A surface that mixes exposed hydrophobic side chains with charges of both signs and an open stretch of loop backbone asks a binder to cover nonpolar atoms without stranding polar ones. The bacteriocin immunity protein from Lacticaseibacillus presents such a site, here to a 92-residue helical minibinder. All structures and binding effects below are computed predictions, not experimental findings.

Target: MPSKDEIIVAMEKLAIKLSMCHKNSETALFVDRELEVLKTCDGLAFHNKLQYFFNTVPVIKLSDGISFSEAEKTLWDAVFEYKQLGNYNWIASE

Starting binder: GPLTIEEVAKILDVDKLDPATRKRLIEVVKNAIRMIKEGTNKEVEWDLGRVAETVRQGIFNSEKARRMLTRFAAFDGLTVSQLEEVLKMLQQ

Each mutant is made from, and compared with, the working design, meaning the best so far. Swapped residues belong to the binder and their contact partners to the target.

In p.Arg24Ile + p.Asp47Gly, two charged residues are replaced. Arg24 in helix 2 pairs with Glu26 and contacts Val59 and Ser63, while Asp47 in helix 3 pairs with Lys61 and lies against Leu62. As far as predicted binding goes, the combination is detrimental. Ile24 and Gly47 only graze the target, so the lost salt bridges are a plausible cause.

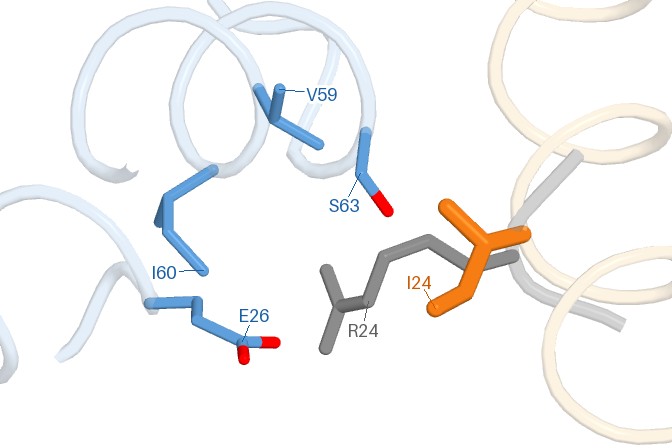
The p.Arg24Ile swap, with the old side chain gray, the new one orange and target Glu26, Val59 and Ser63 blue. Throughout, dashed lines are the polar contacts of just the one model drawn; some don't hold up in repeat predictions, and the text doesn't count them.

The mutant p.Arg24Met + p.Glu43Tyr + p.Val51Ile + p.Gln57Val alters the same arginine and, in helix 3, the residues that pair with Lys61 and Lys73, cover Pro58 and hydrogen-bond to Lys83, respectively. One would expect it to bind far more weakly than the working design. Ile51 adds Val59 and Tyr43 leans on Phe68, apparently too little to repay the missing salt bridges and Lys83 bond.

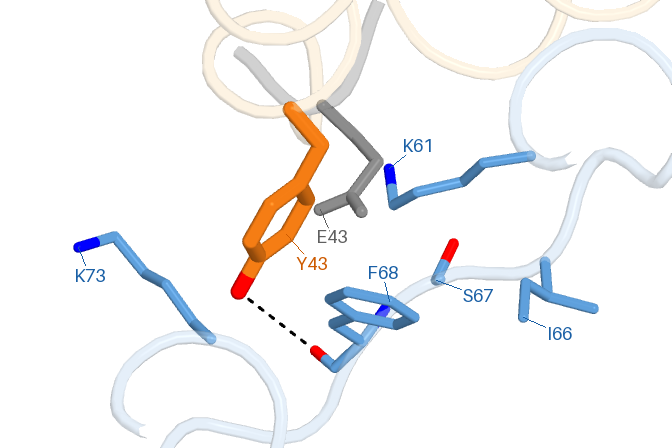
Swap p.Glu43Tyr with target Lys61, Phe68 and Lys73.

In p.Glu53His + p.Phe72Val, the helix 3 glutamate skims Gln84 and the helix 4 phenylalanine rests on Val59. The computed consequence is that binding improves greatly, and this becomes the working design. His53 has no stable partner, Val72 keeps Val59, and binder Met68 and Asn61 gain Val59 and Asn55, respectively. A smaller side chain may let helix 4 settle better, although neither swap is isolated.

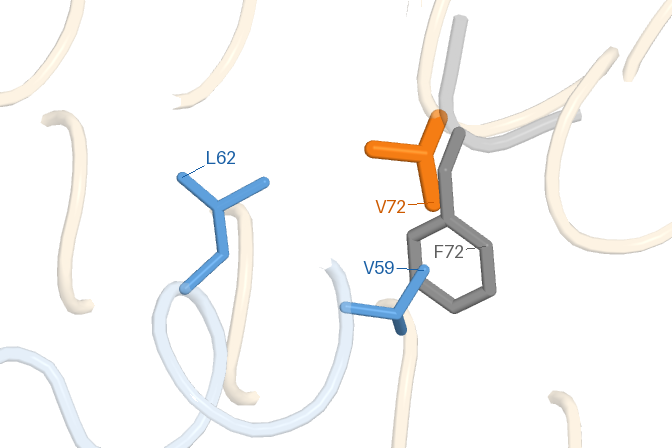
Swap p.Phe72Val with target Val59 and Leu62.

The helix 4 pair p.Ala65His + p.Met68Val replaces contacts with Asn55 and Val59. Its predicted effect on binding is roughly neutral, and it is not kept. His65 reaches Tyr52 and hydrogen-bonds to Thr56, while Val68 nearly leaves Val59, so gain and loss may cancel.

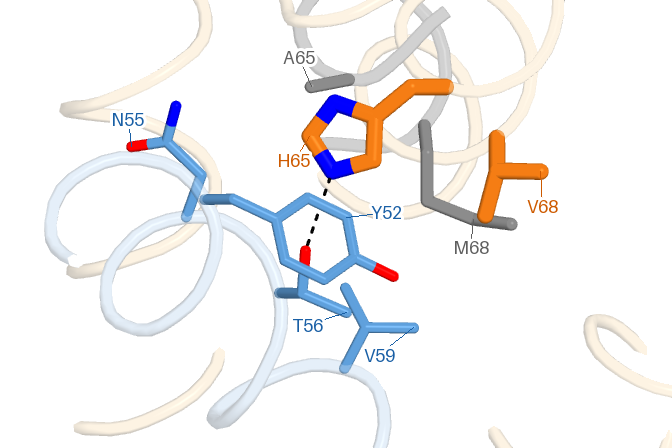
Swaps p.Ala65His + p.Met68Val with target Tyr52, Asn55, Thr56 and Val59.

In p.Val28Asn + p.Glu43Gln + p.Phe60Thr + p.Leu69His, the helix 2 valine covers Leu62 and Ser63, the glutamate pairs with target lysines, the loop phenylalanine brushes Gln51 and Asn55, and the helix 4 leucine meets Asn55. Taken together, these swaps appear to strongly disfavor modelled binding. The mutant cannot be placed reliably, so lost hydrophobic packing is only a possible explanation.

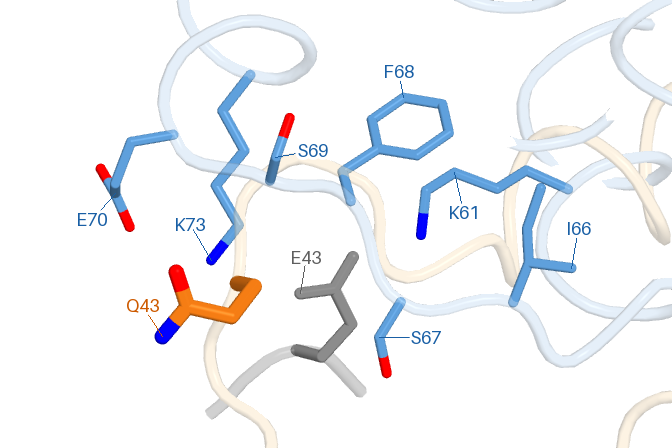
Swap p.Glu43Gln, overlaid on the earlier design's pose, with target Lys61, Ser67 and Lys73.

The single swap p.Phe60His revisits that loop residue at the edge of Gln51 and Asn55. For binding the target, it is predicted to be detrimental. His60 still grazes Asn55, but neighboring binder Asn61 loses Tyr52 and Asn55, suggesting that the phenylalanine helps position the loop.

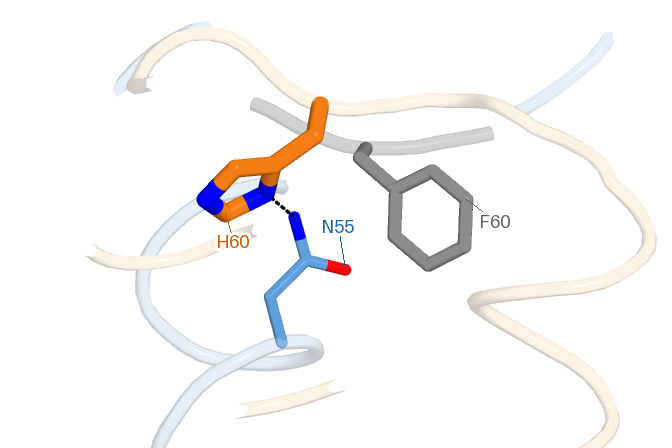
Swap p.Phe60His with target Asn55.

In p.Arg50Trp + p.Ala65Asn, the helix 3 arginine lies across Pro58 and Phe80 and pairs with Asp77, and the alanine touches Asn55. This mutant is expected to bind about as tightly as the working design, which stays. Trp50 meets Phe80 and Lys83, while Asn65 scarcely reaches Asn55 and Thr56. New hydrogen bonds from binder Asn61 may offset the lost charge pairing.

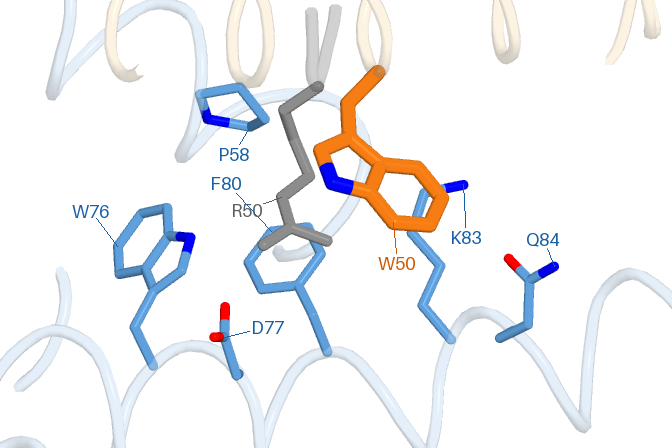
Swap p.Arg50Trp with target Pro58, Asp77, Phe80 and Lys83.

With p.Ala65Gln, only the methyl group against Asn55 is extended. Here predicted binding improves, and the swap is carried forward. Gln65 hydrogen-bonds to both Asn55 and Thr56, and binder Asn61 gains bonds to the target backbone. Glutamine probably has the reach that the shorter asparagine lacks.

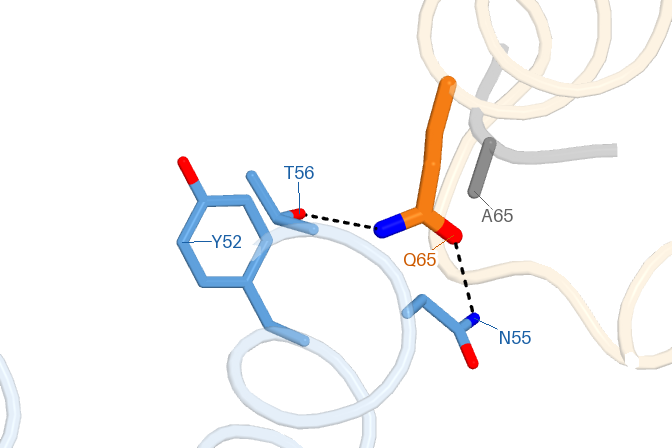
Swap p.Ala65Gln with target Tyr52, Asn55 and Thr56.

In helix 3, p.Trp46Lys + p.Asp47Tyr replaces a ring against Lys73 and Asp77 and an acid paired with Lys61. The computed effect is about neutral, and neither swap is kept. Lys46 pairs with Asp77, and Tyr47 spreads over Lys61, Leu62, Phe68 and Trp76, perhaps balancing the loss of salt bridges to Lys61.

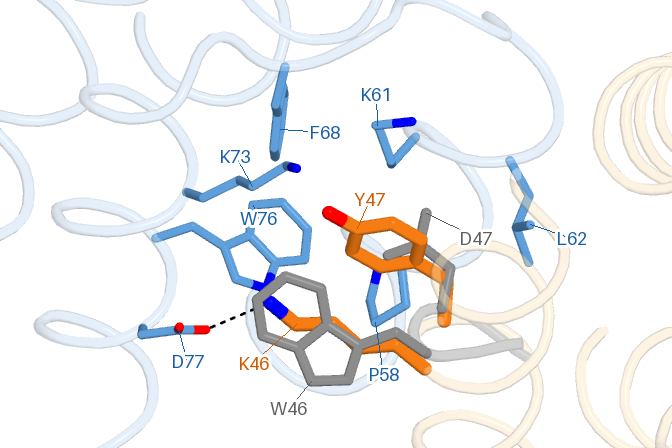
Swaps p.Trp46Lys + p.Asp47Tyr with target Lys61, Phe68, Trp76 and Asp77.

In p.Glu27Arg + p.Val72Ile, the helix 2 glutamate touches Ser63 near the like-charged Glu26, and the valine meets Val59. Taken as a pair, the swaps appear binding-neutral in the model and are dropped. Arg27 pairs with Glu26 and hydrogen-bonds to Ser63, while Ile72 retains Val59. The contacts do not explain the lack of gain.

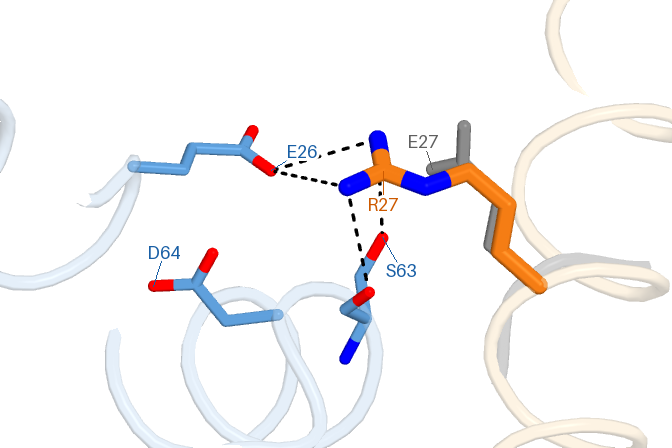
Swap p.Glu27Arg with target Glu26, Ser63 and Asp64.

The mutant p.Arg24Asn + p.Val28Trp + p.Asn31His + p.Gln65Lys changes the helix 2 face that holds Glu26, Leu62, Ser63 and Gly65, plus the glutamine bonded to Asn55 and Thr56. Where predicted binding is concerned, the set is severely detrimental. No dependable complex emerges, so crowding by tryptophan and lost polar bonds remain conjectures.

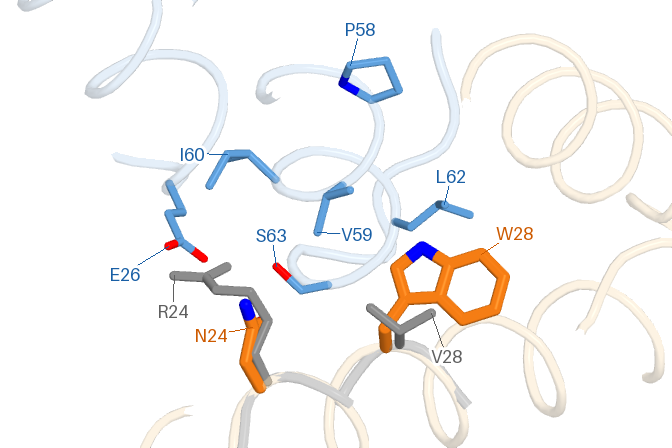
Swaps p.Arg24Asn + p.Val28Trp, overlaid on the earlier design's pose, with target Glu26, Leu62 and Ser63.

Alone, p.Glu43Gln neutralizes an acid that now pairs with Lys61 and hydrogen-bonds to Ser67 and the Phe68 backbone. One would expect binding about as tight as before, and Glu43 stays. Gln43 keeps the backbone bond and rests against Ser67 and Phe68, suggesting that this charge is dispensable.

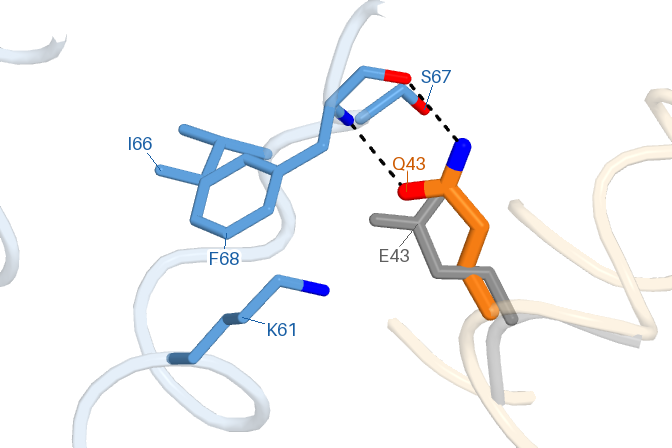
Swap p.Glu43Gln with target Lys61, Ser67 and Phe68.

Along helix 3, p.Thr40Lys + p.Trp46Glu + p.Arg50His + p.His53Glu replaces a threonine grazing Ser67, the tryptophan on Lys73 and Asp77, the arginine paired with Asp77 and an unpartnered histidine. The modelled consequence is better binding, making this the working design. Lys40 hydrogen-bonds to Ser67, Glu46 pairs with Lys73, His50 keeps Pro58 and Phe80, and Glu53 pairs with Lys83 and bonds to Gln84. Matching the target lysines may outweigh placing Glu46 near Asp77, but no single swap can be credited.

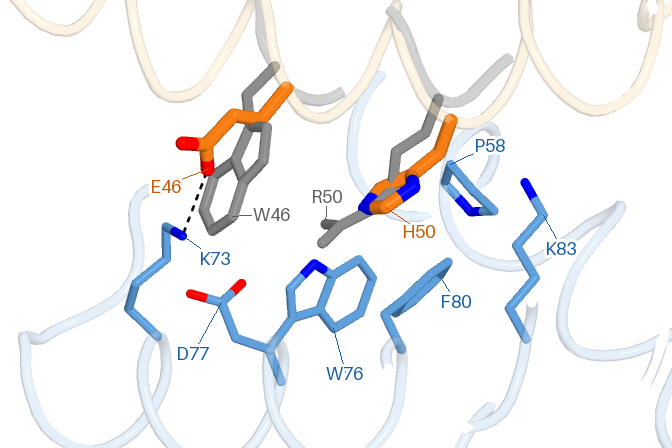
Swaps p.Trp46Glu + p.Arg50His with target Lys73, Asp77, Phe80 and Lys83.

In helix 2, p.Asn31Gly removes an amide bonded to the backbone of Leu62 and Ser63. The effect on predicted binding is about neutral, and Asn31 stays. Gly31 only brushes Leu62 and Gly65; new packing elsewhere, including binder Met35 against Ile66, may compensate.

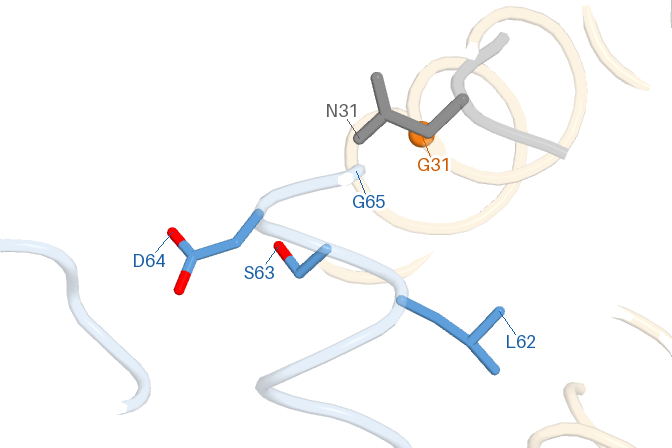
Swap p.Asn31Gly with target Leu62, Ser63 and Gly65.

The swap p.Asp47Glu lengthens the acid lying against Lys61 and Leu62. On its own, it appears neutral for computed binding and is not adopted. Glu47 adds a hydrogen bond to Trp76, but either acid pairs with Lys61, which may explain the tie.

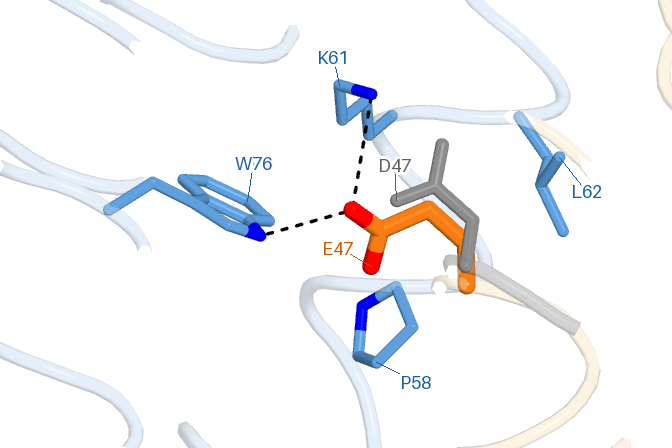
Swap p.Asp47Glu with target Lys61, Leu62 and Trp76.

In p.Asp47Ile + p.Glu53His + p.Thr54Tyr + p.Asn61Thr, the acids pair with Lys61 and Lys83, the helix 3 threonine meets Asn55 and Lys83, and the loop asparagine bonds to the backbone of Asn48 and Tyr52. For predicted binding, the combination is strongly detrimental. Ile47, Tyr54 and Thr61 offer only packing, and His53 disengages. The combined loss of polar bonds is the likely cost.

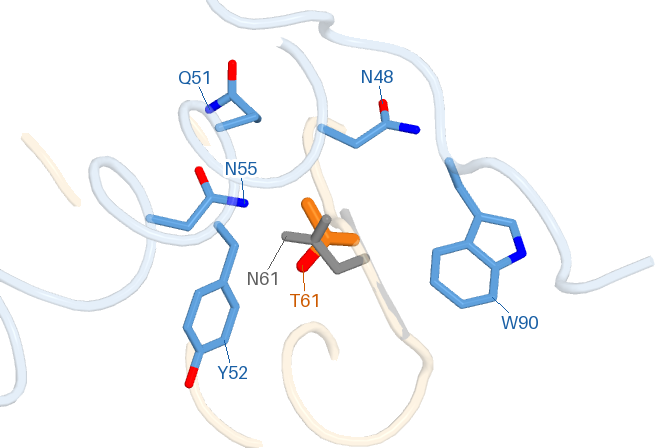
Swap p.Asn61Thr with target Asn48, Gln51 and Tyr52.

The mutant p.Met35Phe + p.Glu46Asp + p.His50Arg + p.Thr54Ser alters helix 2 packing against Gly65 and Ser67, and helix 3 contacts with Lys73, Pro58, Phe80, Asn55 and Lys83. It is expected to bind about as tightly as the working design and is not kept. Phe35 adds Ile66, Arg50 regains Asp77 and Ser54 bonds to Asn55 and Lys83. Binder positions 46 and 53 lose their salt bridges, plausibly cancelling those gains.

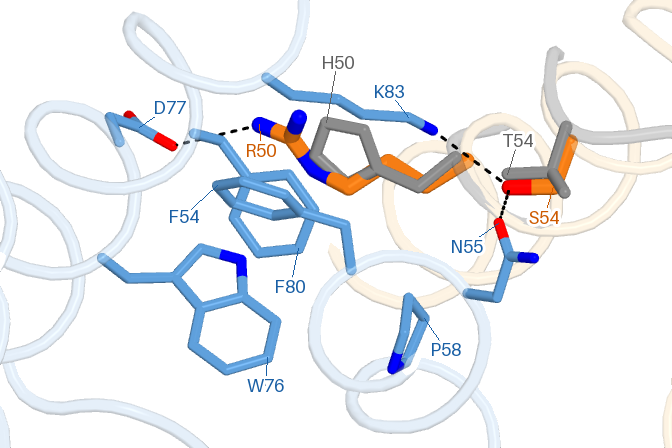
Swaps p.His50Arg + p.Thr54Ser with target Asn55, Asp77, Phe80 and Lys83.

The best design overall carries p.Thr40Lys + p.Trp46Glu + p.Arg50His + p.Ala65Gln + p.Phe72Val, with position 53 back at glutamate, and is predicted to bind far better than the start.

Its sequence: GPLTIEEVAKILDVDKLDPATRKRLIEVVKNAIRMIKEGKNKEVEEDLGHVAETVRQGIFNSEKQRRMLTRVAAFDGLTVSQLEEVLKMLQQ

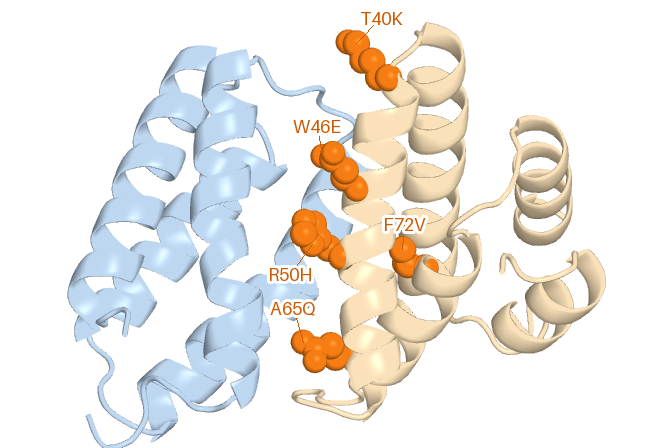
The final complex, with the target pale blue, the binder pale orange and side chains that differ from the start as orange spheres.

The predictions favor compact hydrophobic side chains at binder positions 28, 48, 51 and 72, covering target Pro58, Val59 and Leu62. Around them, they favor acids at 46, 47 and 53 facing target Lys73, Lys61 and Lys83, and arginine at 24 facing Glu26, although this evidence comes mostly from combined swaps. Single swaps support glutamine at 65, long enough to bond to target Asn55 and Thr56, and phenylalanine over histidine at 60, beside the backbone-binding Asn61. Binder position 50 accepts several large side chains against target Phe80, while the amide at 31 and the charge at 43 each appear dispensable. The predictions disfavor removing several polar partners in exchange for packing alone, and extra contacts do not by themselves ensure better predicted binding.